# Mutating a nanobody against a transposase

Target, a transposase (possibly a single domain): MTNQWTNREILRSYFMGMIDLQIEYMDEYPDSNNQYRRDNEPFIREIKRVLDEFSLQLTPELKDMYKLKYREKRAFGEFYNVVAPTSYIVALNNELNTIVSKIERPQPRLYA

Starting nanobody, numbered sequentially along the chain: EVQLVESGGGLVQAGGSLRLSCVASGINASLLFAAWYRQPPGNERDWVATIILARTDYADSVKGRFTVSRDNAKNTLYLQMNSLEPEDTATYYCWDQIRDIWGQGTLVTVSS

Predicted starting complex, target first:
Amino acid sequence: MTNQWTNREILRSYFMGMIDLQIEYMDEYPDSNNQYRRDNEPFIREIKRVLDEFSLQLTPELKDMYKLKYREKRAFGEFYNVVAPTSYIVALNNELNTIVSKIERPQPRLYA
Amino acid sequence: EVQLVESGGGLVQAGGSLRLSCVASGINASLLFAAWYRQPPGNERDWVATIILARTDYADSVKGRFTVSRDNAKNTLYLQMNSLEPEDTATYYCWDQIRDIWGQGTLVTVSS
């Protein structure tokens, strides 16, 4: 078992809206002496920054595609040549995976 | 303030199943960085499972038997415990890692 976040876990967290919810809490309560928050807050904010920037190129239909993919476990093949040309969707997915692969993961630790 | 309340504990025979709940109440009570711990009688608290955003992780002793999940609409964590063994006997606690708060616990007793 790797102790690192996978790309799929990051993308699901983002498209399910969990990143935005966590940032809302952290912005409301900016001070914490909690080591778990210190370890994870930069990671969470980087996810938002990177994926919000990526999302600027998406049409509403492409945003809905990613939400359906990650929230409802739909297959990308359902959207080929419906939402956009297949080659365009494949290129977006490759770019997305490249971008997410570069996000630094927090060090795993046992919290108690 | 956010408060956590566990429920669903009880007496069960070995081989049985239980589902524990942890309900968070309060403003911004989303349980996005959460964990289940258990304290066997006379022992230290042991980590059971973690659910952070879309990622889940389990202690080796419960892997394949226990499943953690979250219902964001209800601000509730669940711990589904299958194939219970006498060594699973413990008080089970949920922990909000970012807020650093614990529930009061729910007792699970597994008889042979």

Every structure and binding outcome here is predicted from modeled target–binder complexes rather than measured.

## Candidate 1

The binder's L32 (CDR1) touches target M18, L21 and Q22, and its L53 (CDR2) touches target W5, S13 and M18. What do L32->V and L53->P do?

Prediction: The pair is predicted to impair binding, so the starting design remains the parent. No reliable pose emerges. Shorter side chains may fall short of the hydrophobic patch around target M18.

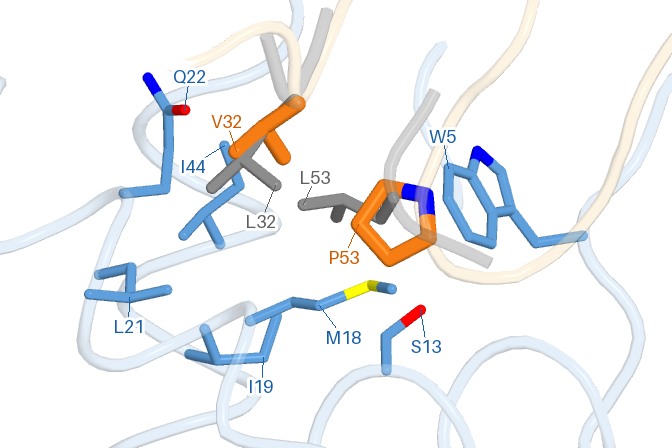
L32->V and L53->P near target W5, M18 and L21, overlaid on the parent's pose, with old side chains gray, new ones orange and target residues blue. Throughout, dashed lines are the polar contacts of just the one model drawn; the text follows the consensus of the predictions, so the two can differ.

## Candidate 2

Binder A54 (CDR2) lies against target R12 and S13, while binder Q97 (CDR3) touches target Y36 and hydrogen-bonds through its backbone to N34. How do A54->R and Q97->E fare?

Prediction: They are expected to impair binding, and the pose is uncertain. Arginine may be too bulky here, and it brings positive charge near target R12.

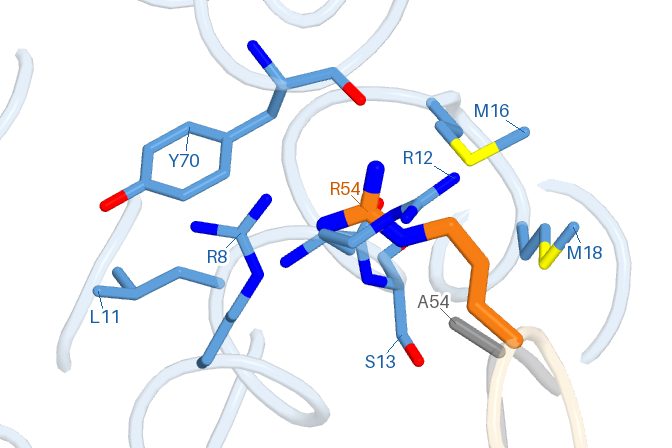
A54->R near target R12 and S13, overlaid on the parent's pose.

## Candidate 3

Binder F33 (CDR1) contacts target Q22, N40 and I44. Binder I98 (CDR3) contacts target Y25, R37 and, by a backbone hydrogen bond, N34. What follows from F33->Y and I98->V?

Prediction: Modeled binding is impaired, with no dependable placement. Tyrosine's hydroxyl could crowd the site, or valine could underfill its own.

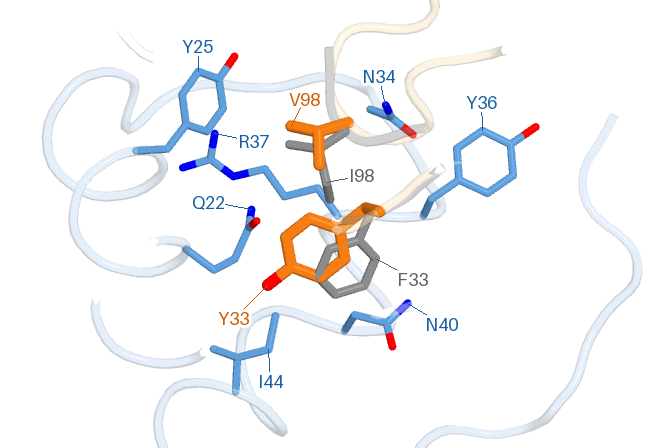
F33->Y and I98->V near target Q22, Y25 and N40, overlaid on the parent's pose.

## Candidate 4

In the binder's CDR3, I98 and R99 both rest against target Y25. What happens with I98->M and R99->H?

Prediction: These mutations are predicted to impair binding. The pose is too doubtful to show why, though histidine may lack arginine's reach along the tyrosine ring.

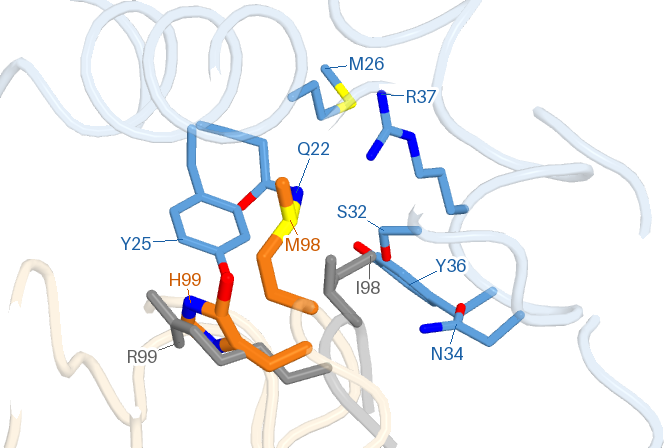
I98->M and R99->H near target Y25, N34 and R37.

## Candidate 5

Binder L53 and R55 (CDR2) share target W5, and R55 also touches target E9 and hydrogen-bonds to the Q4 backbone. What is the effect of L53->F and R55->F?

Prediction: Impaired binding is expected, without a convincing pose. Phenylalanine can neither donate arginine's hydrogen bond nor complement the acidic target E9.

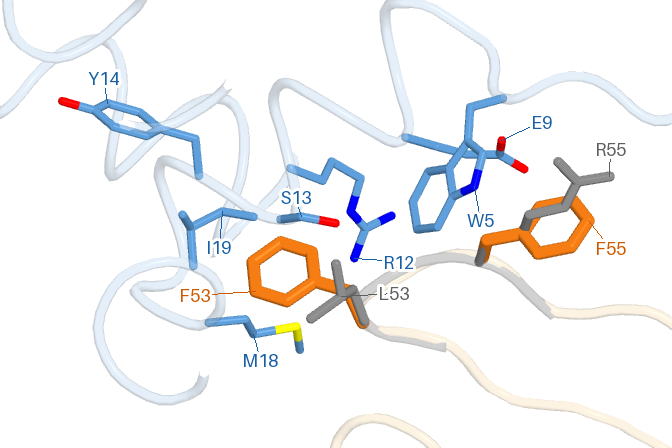
L53->F and R55->F near target W5, E9 and M18, overlaid on the parent's pose.

## Candidate 6

Binder F33 meets target Q22, N40 and I44, and binder L53 meets target W5, S13 and M18. How does F33->Y fare with L53->M?

Prediction: The combination is predicted to impair binding and leaves the pose unresolved. Both changes are conservative, so shape may matter here as well as hydrophobicity.

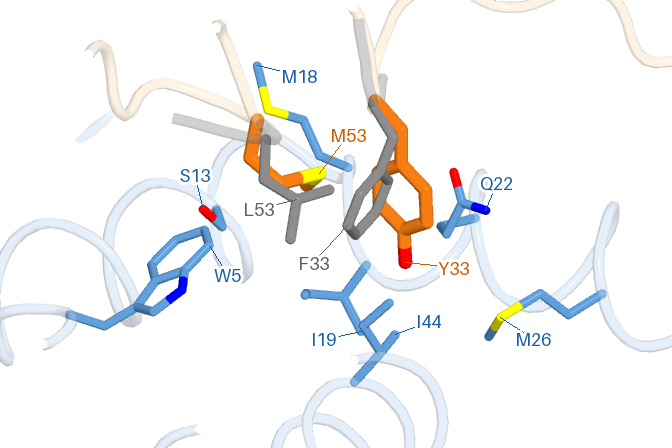
F33->Y and L53->M near target W5, M18 and Q22, overlaid on the parent's pose.

## Candidate 7

Binder R55 engages target Q4, W5 and E9, while binder Q97 engages target N34 and Y36. What do R55->Y and Q97->M bring?

Prediction: Binding is impaired in the model, which finds no trustworthy pose. Losing the positive charge beside target E9 is one plausible cause.

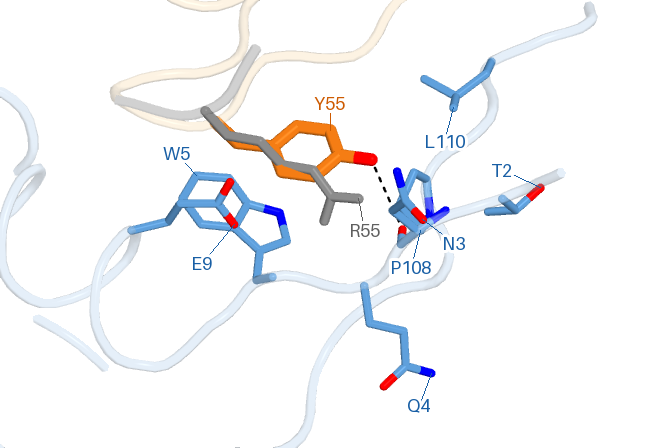
R55->Y near target Q4, W5 and E9.

## Candidate 8

Binder F33 sits against target Q22, N40 and I44. Binder A54 touches target R12 and hydrogen-bonds through its backbone to S13. What comes of F33->T and A54->S?

Prediction: The pair is predicted to improve binding, and this candidate becomes the parent. Binder T33 hydrogen-bonds to target Q22 and touches Y36, while binder S54 adds hydrogen bonding to the side chain and backbone of target S13. Binder N28, S30 and L32 gain contact with target Y25, although binder I98 loses target N34 and R37. Small hydroxyl-bearing residues probably suit these polar partners, but the mutations' separate contributions are unknown.

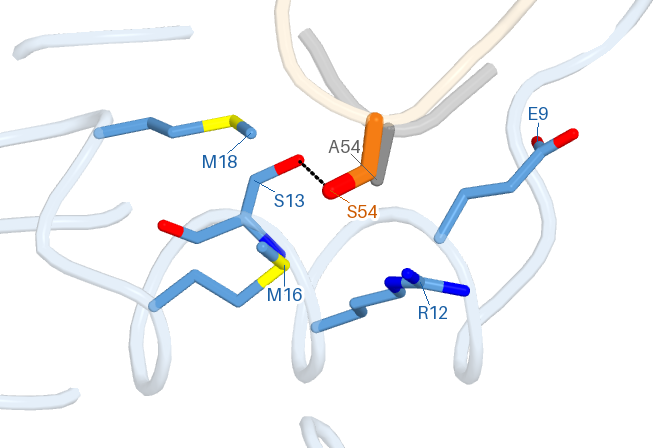
A54->S near target R12 and S13.

## Candidate 9

Binder L53 now also reaches target Q22, and binder R55 forms a salt bridge with target E9 and hydrogen bonds to the N3 and Q4 backbone. What do L53->V and R55->G do?

Prediction: They are expected to impair binding severely. No reliable pose remains, plausibly because both trim the cover over target W5 and glycine removes the salt bridge.

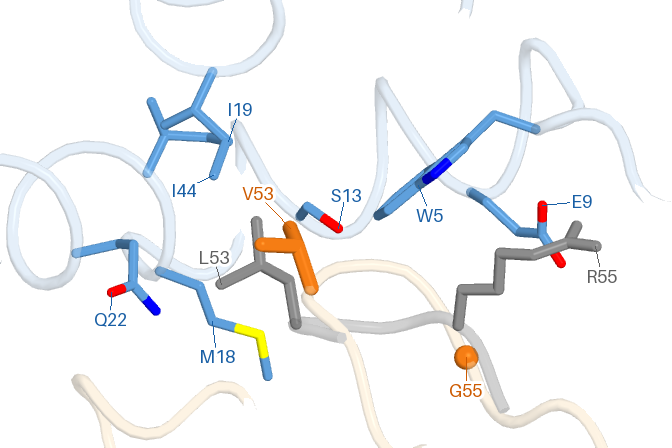
L53->V and R55->G near target W5, E9 and M18, overlaid on the parent's pose.

## Candidate 10

Binder L32 contacts target L21, Q22 and Y25, and binder S54 hydrogen-bonds to target S13. How do L32->F and S54->F fare?

Prediction: Modeled binding is greatly impaired, and the placement is uncertain. Either ring may be too large, and position 54 loses its hydroxyl.

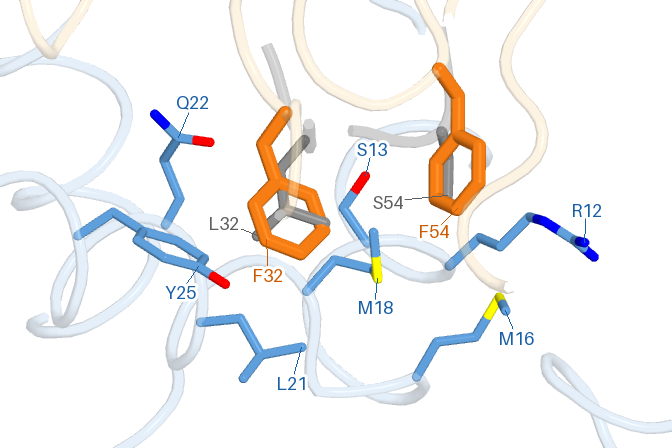
L32->F and S54->F near target S13, L21 and Y25.

## Candidate 11

Binder S30 (CDR1) hydrogen-bonds to target Y25, and binder I52 (CDR2) touches target W5 and Y36. What follows from S30->G and I52->V?

Prediction: Together they are predicted to improve binding greatly, making this the parent. Binder G30 only grazes target Y25, and binder V52 contacts target M1 and W5. Binder W47 and T50 pick up target T2 and M1 respectively, and binder N28 settles against target E28. A closer fit to the target's N-terminus may help, though the contacts do not fully explain so large a gain.

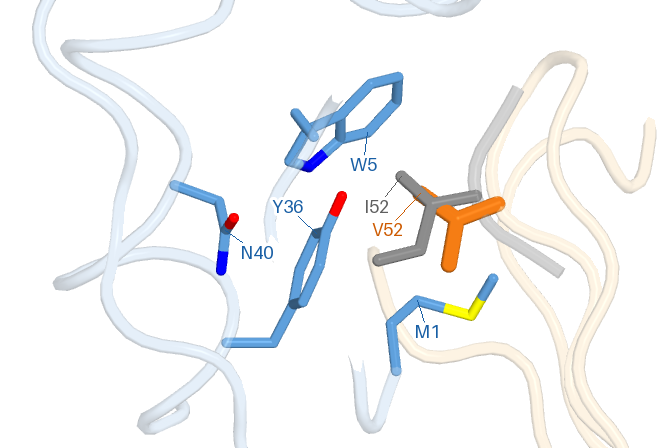
I52->V near target M1, W5 and Y36.

## Candidate 12

Binder N28 (CDR1) touches target Y25 and hydrogen-bonds to E28, while binder V52 rests on target M1 and W5. What happens with N28->R and V52->E?

Prediction: Improved binding is expected, so both mutations pass into a new parent. Binder R28 forms salt bridges with target E24 and E28. Binder E52 keeps target M1 and W5 and hydrogen-bonds to Y36, and the binder's I98 backbone bonds to target R37. Arginine complements the acidic helix face, while glutamate offers both a carbon stem and a polar tip. Either or both could explain the gain.

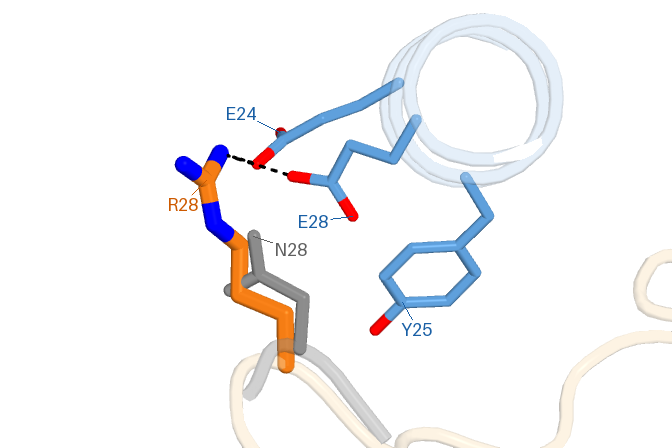
N28->R near target E24 and E28.

## Candidate 13

Binder R28 pairs with target E24 and E28, and binder R55 with target E9. What is the effect of R28->I and R55->V?

Prediction: The pair is predicted to impair binding sharply. Binder I28 still touches target Y25 and E28, and binder V55 touches target Q4, W5 and E9, but the salt bridges vanish. Binder V2 also loses target Y29. Nonpolar contact seems a poor substitute for charge pairing.

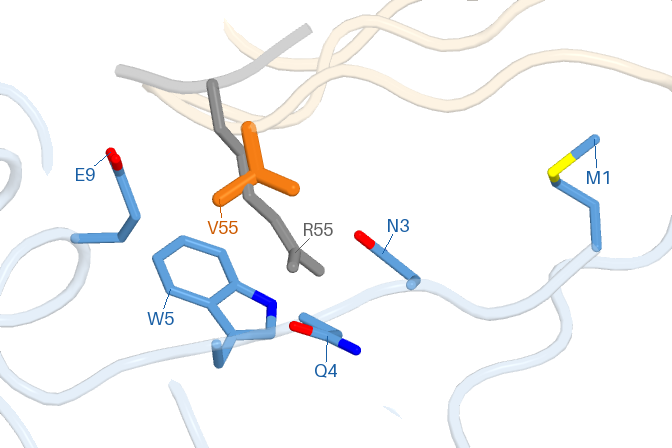
R55->V near target Q4, W5 and E9.

## Candidate 14

Binder L53 contacts target W5, S13, M18 and Q22, while binder R55 bonds to target E9 and the N3 backbone. How do L53->H and R55->F fare?

Prediction: Binding is strongly impaired in the model. Binder H53 adds target I19 and hydrogen bonds to S13 and Q22, but binder T33 loses its own bond to Q22. Binder F55 touches target Q4, W5 and E9 without a salt bridge. The new bonds may not repay that loss, or the cost of placing a polar ring in a hydrophobic patch.

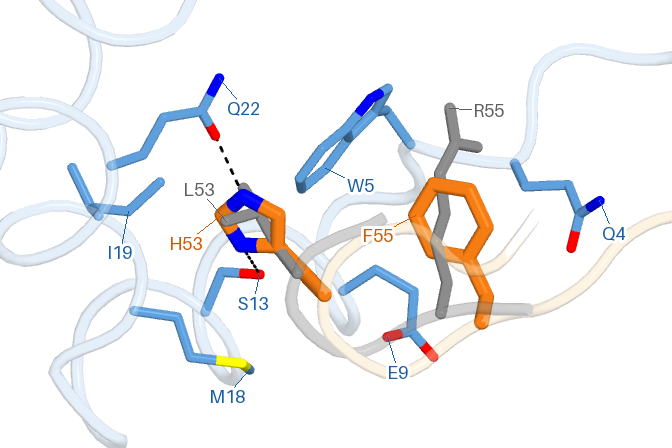
L53->H and R55->F near target W5, E9, S13 and Q22.

## Candidate 15

Binder T33 hydrogen-bonds to target Q22 and touches Y36. Binder D57 (CDR2) touches target M1 and hydrogen-bonds to T2. What do T33->F and D57->N do?

Prediction: They are predicted to impair binding. Binder F33 spreads across target W5, Q22, Y36 and I44, and binder N57 merely touches target T2. Both positions lose their hydrogen bonding, which the broader aromatic contact apparently does not replace.

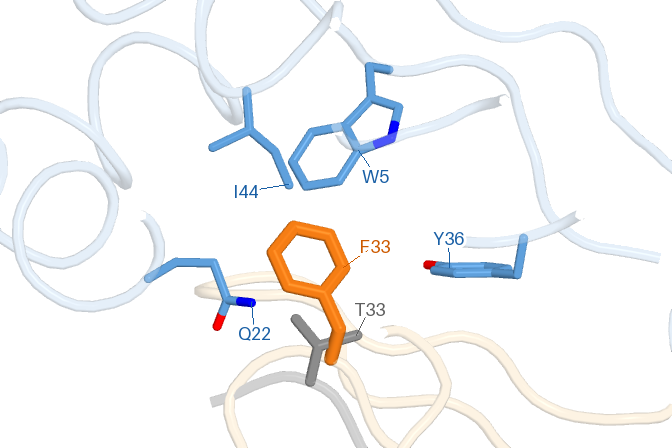
T33->F near target W5, Q22, Y36 and I44.

## Candidate 16

Binder L32 lies against target L21, Q22 and Y25, whereas binder T56 (CDR2) just brushes target M1. What comes of L32->A and T56->P?

Prediction: Expected binding is heavily impaired. Binder A32 keeps the same neighbors, P56 has no consistent partner, and binder V2 and W47 lose target Y29 and T2 respectively. The contacts leave the cause unclear: alanine may bury too little surface, or proline may distort CDR2.

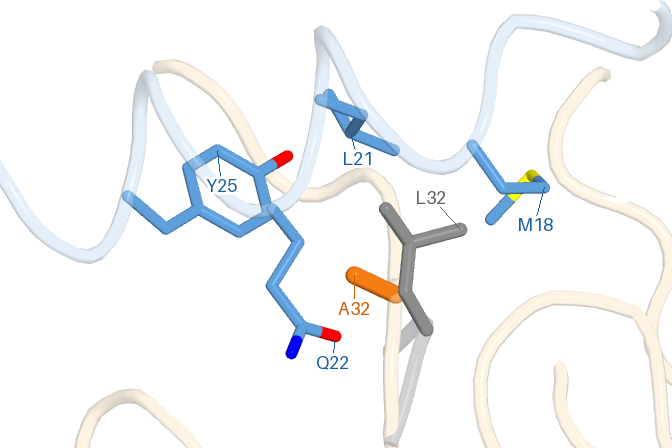
L32->A near target L21, Q22 and Y25.

## Candidate 17

Binder T33 and E52 both touch target Y36, with T33 hydrogen-bonding to target Q22 and E52 to Y36 itself. What follows from T33->F and E52->V?

Prediction: A large impairment of binding is predicted, with no credible pose. Neither replacement can form those bonds. Valine works well alongside T33 in candidate 11, so the ring or the combination is the likelier problem.

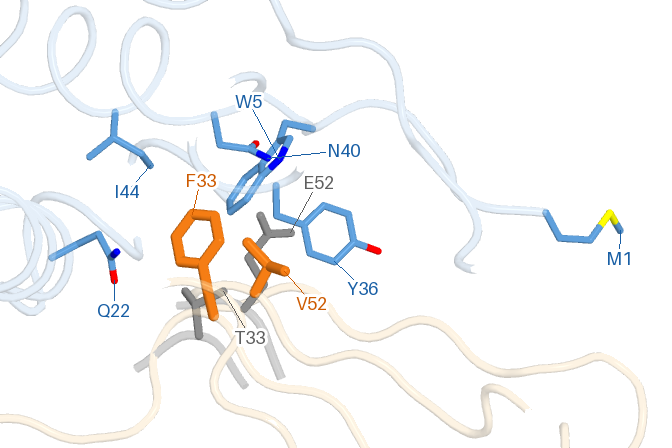
T33->F and E52->V near target W5, Q22 and Y36.

## Candidate 18

Binder R28 forms salt bridges with target E24 and E28, and binder T50 (CDR2) touches target M1. How do R28->G and T50->P fare?

Prediction: These mutations are expected to impair binding greatly, leaving the pose in doubt. Glycine gives up the charge pairing, and proline may disrupt the strand leading into CDR2.

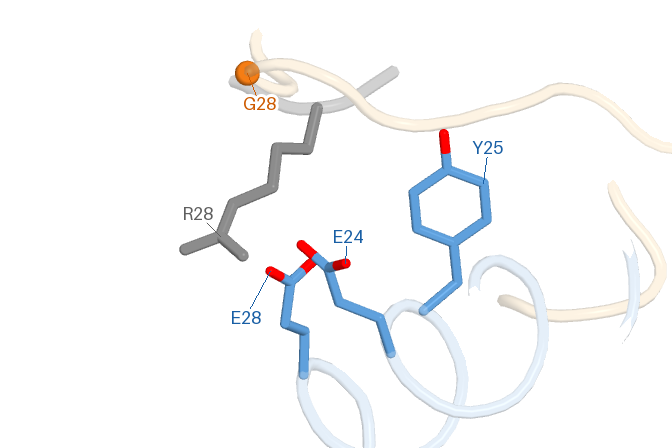
R28->G near target E24 and E28, overlaid on the parent's pose.

## Candidate 19

Binder L53 contacts target W5, S13, M18 and Q22. Binder R99 touches target Y25 and Y29 and hydrogen-bonds through its backbone to S32. What happens with L53->G and R99->E?

Prediction: Modeled binding is severely impaired, and no reliable pose forms. Glycine probably leaves a hydrophobic gap, while glutamate may be unwelcome near the target's acidic E28.

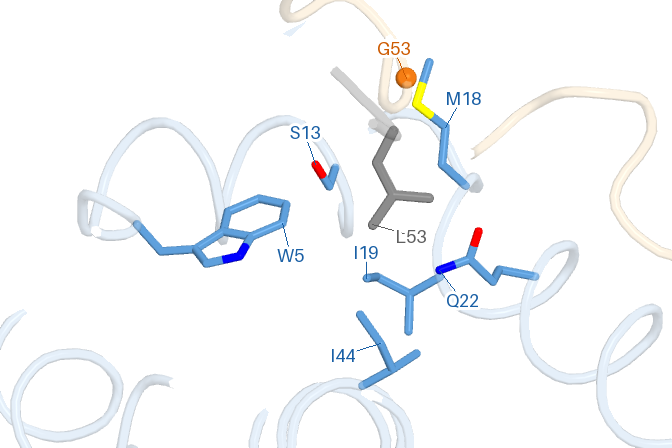
L53->G near target W5, S13 and M18, overlaid on the parent's pose.

## The best design

Candidate 12 is best overall, carrying N28->R, S30->G, F33->T, I52->E and A54->S relative to the start. It is predicted to improve binding greatly, and its interface is modeled with confidence.

Final sequence: EVQLVESGGGLVQAGGSLRLSCVASGIRAGLLTAAWYRQPPGNERDWVATIELSRTDYADSVKGRFTVSRDNAKNTLYLQMNSLEPEDTATYYCWDQIRDIWGQGTLVTVSS

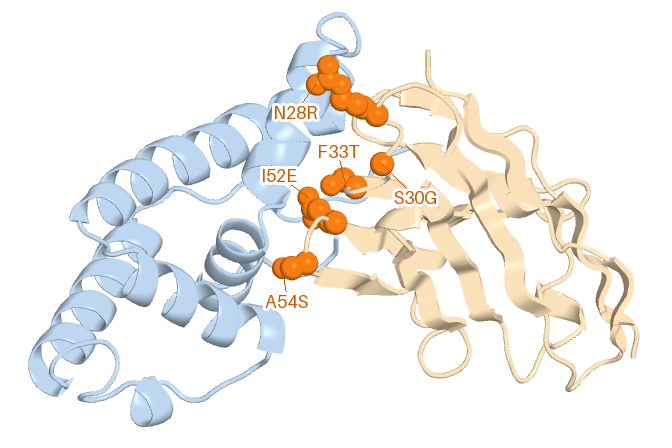
The final complex, with the target pale blue, the binder pale orange and side chains that differ from the start as orange spheres.

## What this target wants from a binder

The predictions favor positive charge at binder positions 28 and 55, facing target E24/E28 and E9 respectively. They favor leucine at binder 32 and 53, covering the target surface formed by W5, M18, L21 and Y25. Small hydroxyl side chains suit binder 33 and 54, beside target Q22 and S13. Binder E52 and D57 supply hydrogen bonds to target Y36 and T2, although valine also serves at 52, and glycine is accommodated at 30.

The favored design keeps binder Q97, I98 and R99 against the target stretch from Q22 to R37. Binder Y37 and W95, at the target's C-terminus, are never varied, so their importance is untested.

The predictions disfavor bulk at binder 33 and 54, removal of either salt-bridging arginine, replacement of either leucine, and the prolines tried in CDR2. Because every candidate carries two mutations, these preferences are inferred from patterns across pairs.